# Mutating a minibinder against a probable Kef-type transport system accessory protein

The target was a probable Kef-type transport system accessory protein: MPVRESDLPNVGRKYELDLAAGGRLSVVIGHDGTRTLYRQRDAGEDAERVAELTGEEARQFGAVLGGAYFQPAESETADVPVGDARIEWYDVTADSPLAGNSVGHSAIRAETGATLLAIQRGSDTIANPGAGEVIEAGDVLVTLGTRDEQRELQQRVNKDSDA

The starting minibinder was: DEEEIRRRIRRAFNDSMIEYLRDLEDSGGGDAFEIFIEYFAEQFIFFNRFLQWAERRFRRRRRRR

Computed backbone of the complex, before any changes:
Amino acid sequence: MPVRESDLPNVGRKYELDLAAGGRLSVVIGHDGTRTLYRQRDAGEDAERVAELTGEEARQFGAVLGGAYFQPAESETADVPVGDARIEWYDVTADSPLAGNSVGHSAIRAETGATLLAIQRGSDTIANPGAGEVIEAGDVLVTLGTRDEQRELQQRVNKDSDA
Amino acid sequence: DEEEIRRRIRRAFNDSMIEYLRDLEDSGGGDAFEIFIEYFAEQFIFFNRFLQWAERRFRRRRRRR
């Protein structure tokens, strides 16, 4: 079912989606850029206001709804990209040659072709780390690269090639 | 299995990011990689907050045992 669009004079623009499970979700994008989300249990009932989102919040939650974070296991559609680019996560052990070195000195991209996207350090997140960021034992490296690049990187991150 | 669930969540996140990168490349807009890096950074921070919430939920269940 396609999203329906309508103008609300002096308010903004409204978008509605009838749900397969019943009911309706609506969003009103006001002229000031705010997004107000509504739900109706039945299409004929009054809408209940669920939340008001900023544009930034709408982009983040929209990405979640669009599948950026989770696809159910029962999805049978093979929407794998045609290229062989992959994102892989590697634990940095105390024995790792990378532990204690900056991102720049590790030369990950120059030696493997892979790109370091982020470092997860316990509960902390270091996105788009700069060359001066120091890699520590216990870090998780999140990387982008082809299958061969990832295999090469895995061998350089830890001597143990445990998959 | 807690480890299997974590692995599947990571895979779903990875697949979604790769799909986005592919869509950027297909649009032919140039600078697809730069745009992707910034998008990934924002999404990764949000994703980790979600994982932290889920991890606390699993830890509470384990303590109740």
């Amino acid at each position: 079912m396609p999203v329906r669009e309508s103008d609300l004079p002096n308010v903004g623009r409204k978008y509605e989606l009838d749900l397969a499970a019943g009911g309706r979700l609506s969003v009103v994008i006001g002229h000031d850029g705010t997004r107000t989300l509504y739900r109706q249990r039945d299409a004929g009932e009054d809408a209940e206001r669920v939340a008001e989102l900023t544009g930034e919040e709408a982009r983040q939650f929209g990405a979640v709804l669009g599948g950026a974070y989770f696809q159910p296991a029962e999805s049978e559609t093979a929407d794998v990209p045609v290229g062989d680019a992959r994102i892989e996560w590697y634990d940095v052990t105390a024995d790792s040659p990378l532990a204690g070195n900056s991102v720049g000195h590790s030369a990950i991209r120059a030696e493997t072709g892979a790109t370091l996207l982020a470092i997860q350090r316990g509960s902390d997140t270091i996105a788009n780390p700069g060359a001066g960021e120091v890699i520590e034992a216990g870090d998780v490296l999140v990387t982008l690269g082809t299958r061969d690049e990832q295999r090469e990187l895995q061998q350089r991150v830890n001597k143990d090639s445990d998959a | 299995d807690e480890e299997e669930i974590r692995r599947r969540i990571r895979r779903a996140f990875n697949d979604s990011m790769i799909e986005y990168l592919r869509d950027l490349e297909d649009s032919g807009g140039g600078d697809a990689f730069e745009i992707f890096i910034e998008y990934f950074a924002e999404q990764f921070i949000f994703f980790n907050r979600f994982l932290q919430w889920a991890e606390r939920r699993f830890r509470r269940r384990r303590r109740r045992r």

All structures and changes in binding described here were computed from models of the complex, and none was measured.

## Both helices against the target's strands

The first mutant, p.Ile18Glu/p.Phe33Leu, was predicted to be helpful. On binder helix 1, Ile18 had rested against target Ala85, Arg86 and Ile87. Glu18 kept the latter two contacts and added a hydrogen bond to the Ile87 backbone. On helix 2, Leu33 only grazed target Thr115 and Leu144, where Phe33 had packed. The binder shifted, bringing its Phe50 onto target Ala63 and breaking the hydrogen bond from its Asn48 to target Thr125. Neither mutation could be credited alone, and both were carried forward.

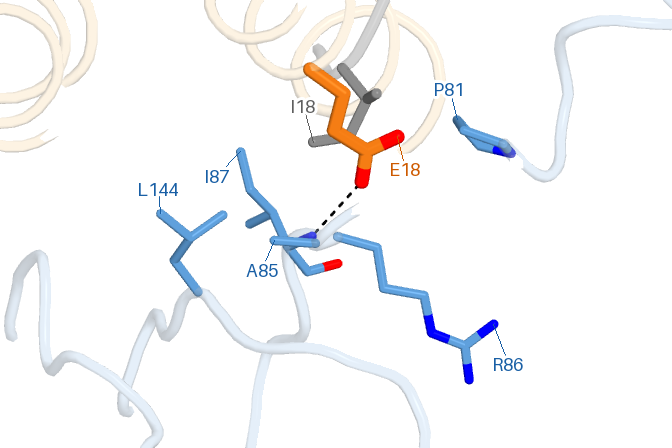
The p.Ile18Glu site, with the old side chain gray, the new one orange and target residues, including Arg86 and Ile87, blue. Here and below, any dashes link polar atoms that lie close in one sampled model; some don't hold up in repeat predictions, and the text doesn't count them.

The pair p.Phe13Tyr/p.Ala41Glu was predicted to be severely damaging and was discarded. Binder Phe13 and Ala41 had lightly brushed target Trp89 and Ala127, respectively, whereas the mutant could not be placed reliably on the target. A charged glutamate may have fitted poorly in an alanine's space, though the added tyrosine hydroxyl could also have contributed.

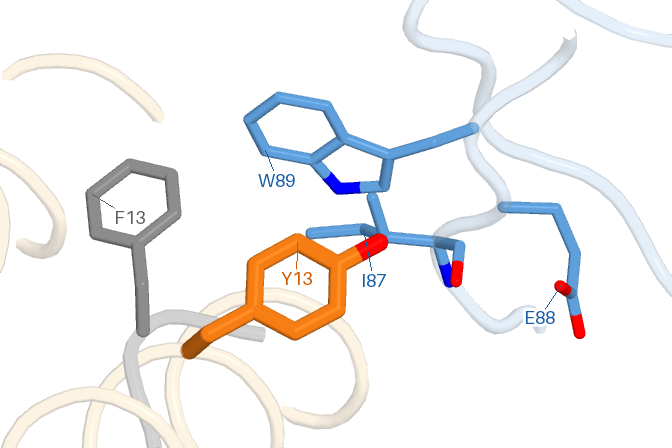
The p.Phe13Tyr mutation overlaid on the earlier pose, beside target Ile87, Glu88 and Trp89.

Also set aside was p.Arg8Glu/p.Phe36Leu, predicted to be very harmful. Binder Arg8 had skimmed target Ala68 and Tyr69, while binder Phe36 had pressed against target Leu117 and Leu144. No convincing complex remained. Leucine perhaps covered that hydrophobic patch less well than a ring, but its effect could not be separated from the charge reversal.

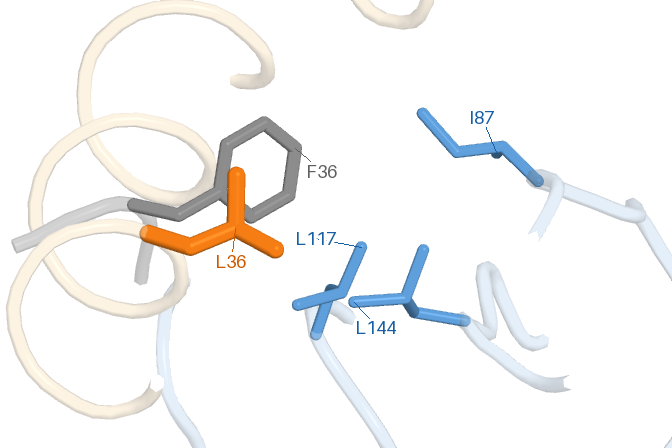
The p.Phe36Leu mutation on the earlier pose, with target Ile87, Leu117 and Leu144.

On helix 2, p.Ile45Arg was predicted to be advantageous, and this mutant became the best design so far. Ile45 had made only glancing contact with target Thr125, and Arg45 lightly touched both that residue and target Ala127. The binder moved, and its Phe50 left target Ala63. A long polar side chain may have suited this edge, although such faint contacts explained little.

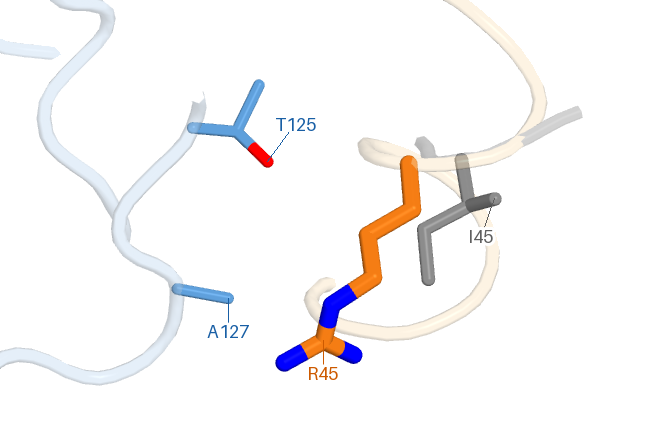
The p.Ile45Arg mutation near target Thr125 and Ala127, with the old binder laid onto the new pose.

## Around target Trp89, Ile87 and Asn128

The mutant p.Arg10Trp/p.Leu33His was predicted to be highly damaging and was dropped. Binder Arg10 had lain against target Trp89, and binder Leu33 had loosely met target Arg109, Thr115 and Leu144. The mutant had no dependable binding geometry. Arginine can interact favorably with an aromatic face, so its loss was one possible cause, and the more polar residue at position 33 was another.

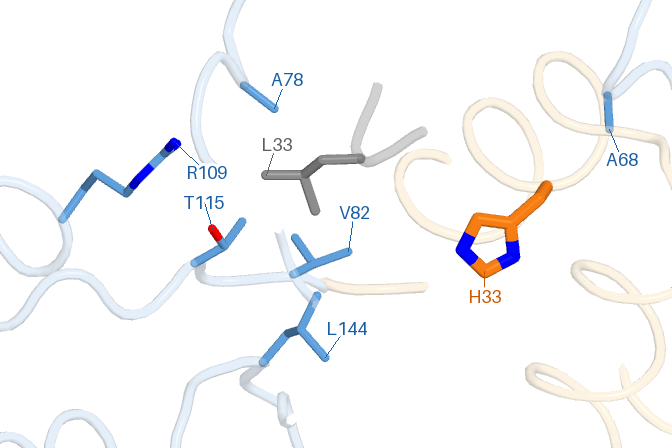
The p.Leu33His mutation on the earlier pose, near target Arg109, Thr115 and Leu144.

By itself, p.Met17Gln was predicted to be very harmful. On helix 1, Met17 had packed against target Ile87, and with glutamine no credible bound arrangement emerged. The two side chains are similar in length, suggesting that the trouble was a polar amide facing a hydrophobic surface. Methionine stayed.

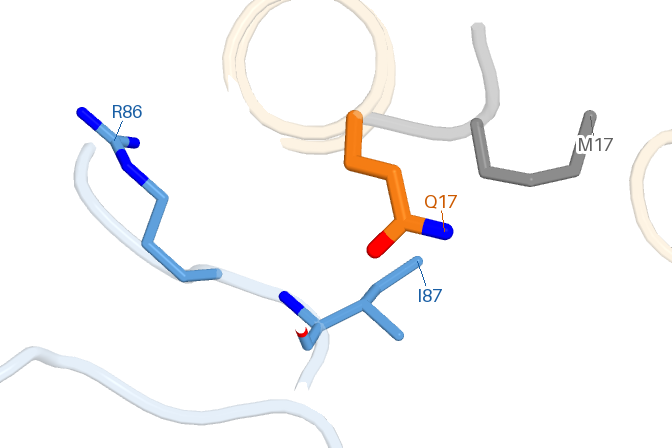
The p.Met17Gln mutation superimposed on the earlier pose, beside target Arg86 and Ile87.

Together, p.Ile37Val/p.Arg45Met were predicted to be harmful and were not kept. Binder Val37 preserved the isoleucine's contact with target Asn128, while binder Met45 grazed target Thr125 but no longer reached Ala127. Binder Glu19 also came close to target Glu56. Repulsion between those acids may have contributed, as may the smaller valine or the missing arginine.

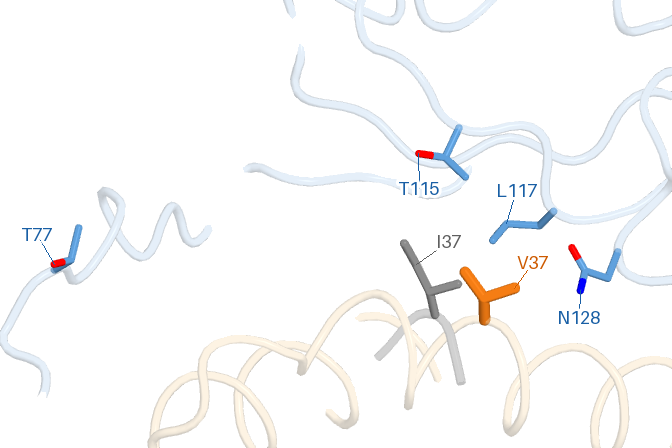
The p.Ile37Val site with target Thr115, Leu117 and Asn128.

Farther along helix 2, p.Asn48Met was predicted to be helpful and was adopted. Asn48 had hydrogen-bonded to target Gln120 and leaned on target Thr125. In a shifted pose, Met48 packed against target Trp89 and Gln120. Flexible, nonpolar contact with the tryptophan ring apparently outweighed the lost hydrogen bond.

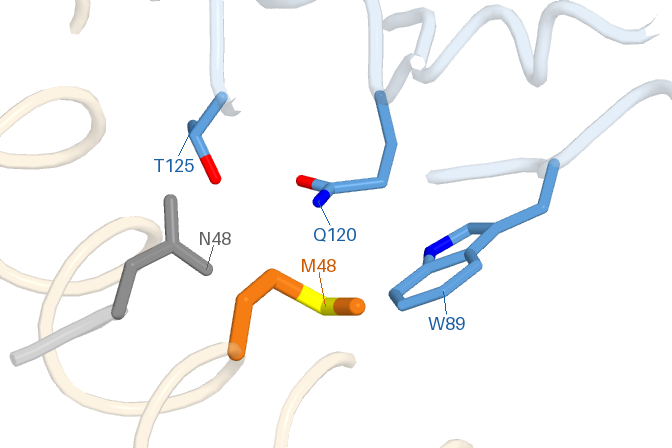
The p.Asn48Met site with target Trp89, Gln120 and Thr125.

## Helix 1 at target Arg86

The mutation p.Glu18Trp was predicted to be severely damaging. In the best design so far, binder Glu18 lay against target Arg86 and Ile87, forming a salt bridge with the former and a hydrogen bond to the latter's backbone. Tryptophan left the binder without a trustworthy placement, plausibly because it removed the carboxylate and added bulk. Glutamate was retained.

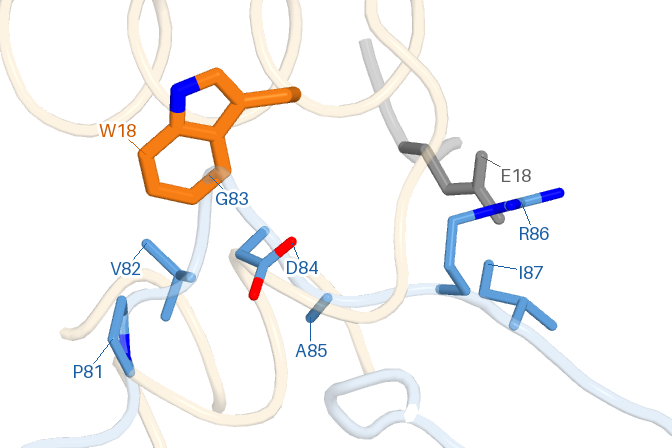
The p.Glu18Trp mutation on the earlier pose, beside target residues Pro81 through Ile87.

Likewise, p.Glu18Leu/p.Phe40Ile was predicted to be very harmful and was rejected. No reliable complex was obtained. Leucine could not reproduce the glutamate's salt bridge, and isoleucine replaced a binder ring that had covered target Ile87, Leu117 and Val142. Either loss might have been enough, so this mutant did not establish the importance of Phe40 alone.

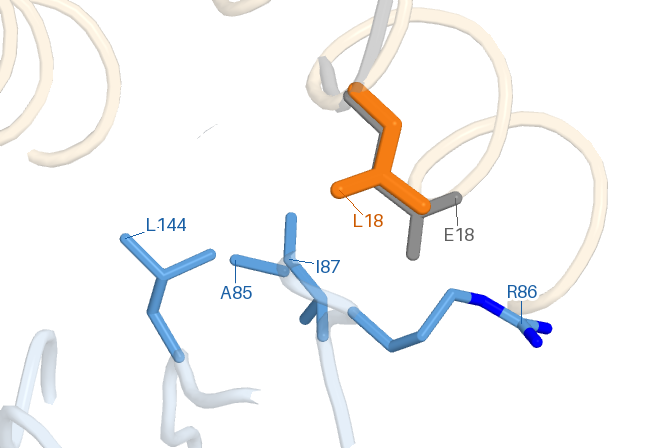
The p.Glu18Leu mutation overlaid on the earlier pose, near target Arg86 and Ile87.

## The rim and the target's loops

On helix 1, p.Ser16Gln was predicted to be harmless, with no real gain. Ser16 had lacked a consistent partner, whereas the longer glutamine reached target Arg59, and binder Tyr20 settled onto target Ala63. These extra contacts seemed to add little, and serine was kept.

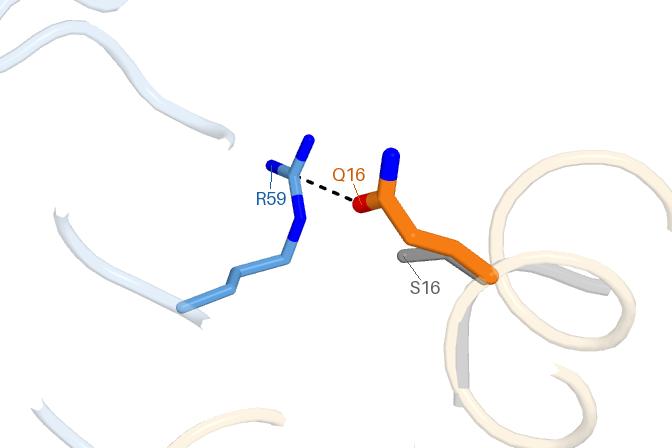
The p.Ser16Gln mutation beside target Arg59, with the old binder laid onto the new pose.

The next mutation, p.Leu21Tyr, was predicted to be tolerated, leaving the best design so far unchanged. Binder Leu21 had contacted target Val82 and Leu144, while Tyr21 met target Ala85 and Leu144. As the pose shifted, binder Glu25 lost its packing against target Val82 and its hydrogen bonds to the backbone of target Val82 and Gly83. Gains and losses may have cancelled.

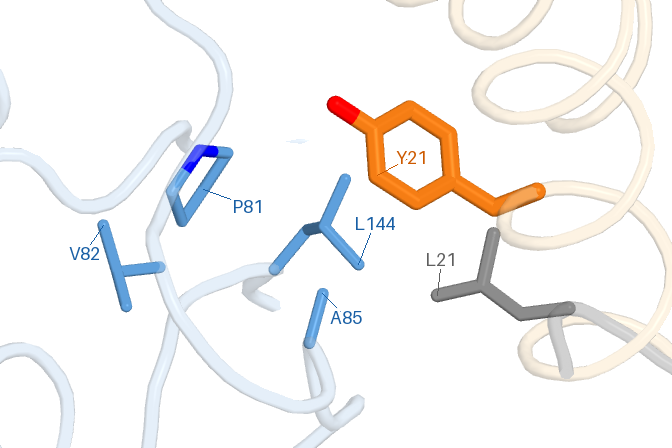
The p.Leu21Tyr site with target Val82, Ala85 and Leu144.

The combination p.Asp31Asn/p.Leu33Glu was predicted to be highly damaging and went no further. Asp31, in the binder's loop, had hydrogen-bonded to the backbone of target Gln71, and binder Leu33 had skimmed target Arg109, Thr115 and Leu144. The mutant found no well-defined position. A weakened loop bond or a charge beside the target's leucine could have been responsible.

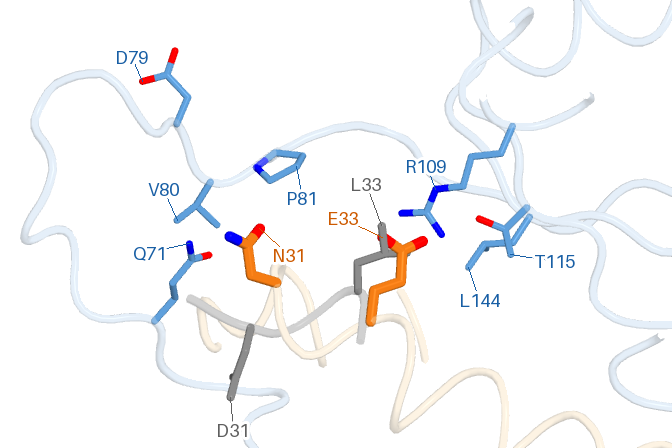
The p.Asp31Asn/p.Leu33Glu sites with target Gln71, Arg109, Thr115 and Leu144.

The double mutant p.Ile9Tyr/p.Leu21Tyr was predicted to be advantageous, and both mutations were carried forward. Binder Tyr21 again traded target Val82 for Ala85 while keeping Leu144, and in the shifted pose binder Glu25 again lost both hydrogen bonds. Since p.Leu21Tyr alone had been neutral, the gain appeared to need Tyr9, by itself or in combination. Yet neither residue at binder position 9 touched the target consistently, so the contacts did not explain it.

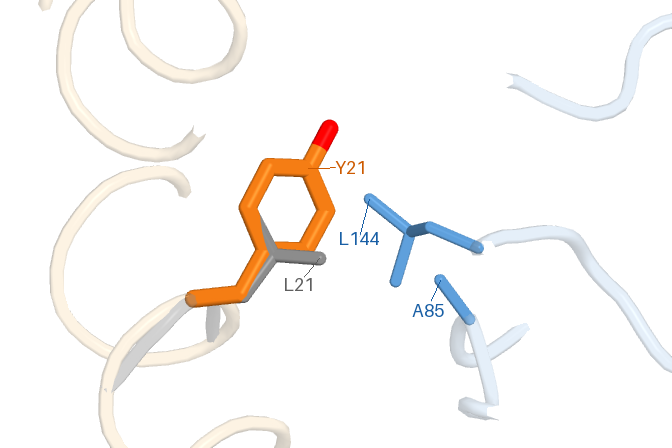
The p.Leu21Tyr mutation near target Ala85 and Leu144, with the old binder laid onto the new pose.

## The middle of helix 1

Repeated in this new background, p.Met17Gln was again predicted to be very harmful and was discarded. Binder Met17 had still rested on target Ile87, and the mutant again lacked a credible pose. The same result in two backgrounds strengthened the inference that this position needed nonpolar packing.

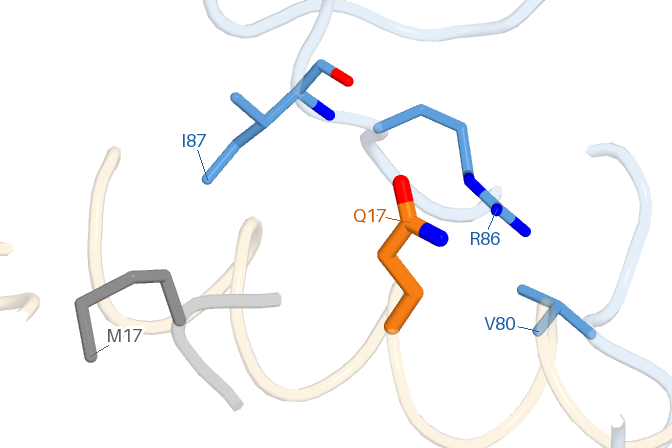
The p.Met17Gln mutation on the earlier pose, with target Val80, Arg86 and Ile87.

The pair p.Asp15Ala/p.Met17Gln was predicted to be severely damaging too, and neither mutation was kept. Binder Asp15 had no stable target contact, and replacing it with helix-favoring alanine did not restore a reliable complex. Losing the methionine against target Ile87 was probably sufficient, given its effect alone.

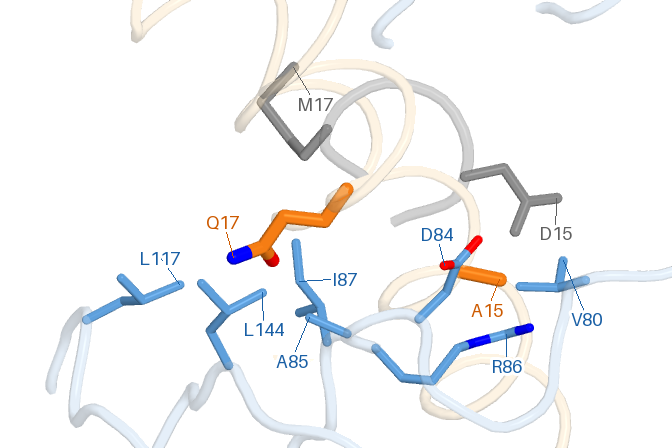
The p.Asp15Ala/p.Met17Gln mutations on the earlier pose, near target Arg86, Ile87 and Leu117.

## The periphery of the interface

Near the binder's ends, p.Arg6Met/p.Arg65Gln was predicted to be harmless but no improvement, and it was not adopted. The pose shifted, but neither position engaged the target steadily before or after, which probably explained why removing two positive charges mattered so little.

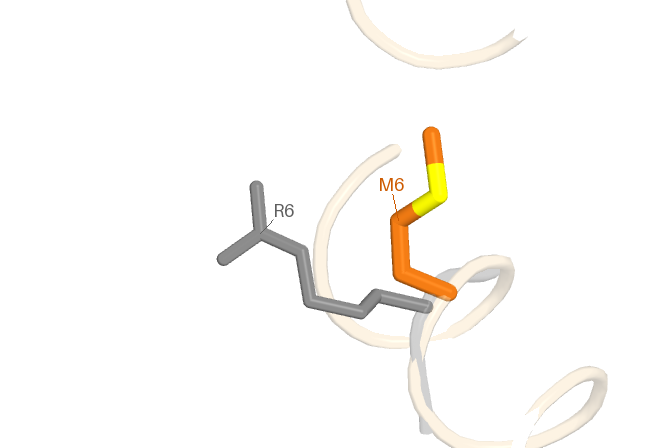
The p.Arg6Met mutation, with the old binder laid onto the new pose and no target residue close enough to draw.

The mutant p.Ala12Gln/p.Phe46Ile was predicted to be tolerated, without displacing the best design so far. Binder Ala12 had brushed target Ala68, and Gln12 instead brushed target Tyr69 and Phe70. With the binder repositioned, its Ile46 packed against target Ala63, where Phe46 had lacked a steady partner, and its Ile37 gained target Thr115. Added contacts again brought no predicted benefit.

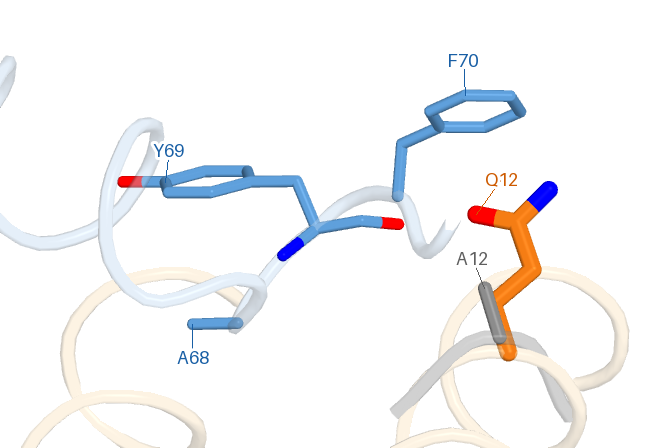
The p.Ala12Gln site with target Ala68, Tyr69 and Phe70.

## The whole interface

The best design overall carried p.Ile9Tyr/p.Ile18Glu/p.Leu21Tyr/p.Phe33Leu/p.Ile45Arg/p.Asn48Met. It was predicted to be far better than the start, with a confidently modelled interface.

Its sequence was: DEEEIRRRYRRAFNDSMEEYYRDLEDSGGGDALEIFIEYFAEQFRFFMRFLQWAERRFRRRRRRR

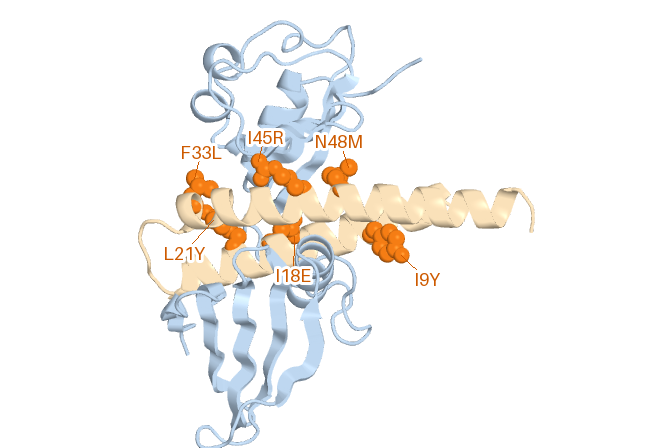
The final complex, with the target pale blue, the binder pale orange and side chains that differ from the start as orange spheres.

The predictions favored a binder that covered the hydrophobic strand surface of target Ile87, Trp89, Leu117, Val142 and Leu144. Binder Met17 and Met48 supplied flexible nonpolar packing, and single mutations supported both. Binder Phe36, Phe40, Phe44 and Phe47 supplied aromatic rings, although the first two were changed only alongside other residues and the last two were never varied.

Around that core, the favored binder had Glu18 against target Arg86 and the Ile87 backbone, Arg45 beside target Thr125, and Arg10 and a hydrogen-bonding Asn14 at target Trp89. Binder position 21 accepted leucine or tyrosine, with tyrosine advantageous when accompanied by Tyr9.

The predictions argued most directly against a polar amide at binder position 17 and a bulky hydrophobic replacement for Glu18. Less certainly, because the mutations came in pairs, they disfavored shrinking the rings at binder positions 36 and 40 or placing histidine or glutamate at position 33.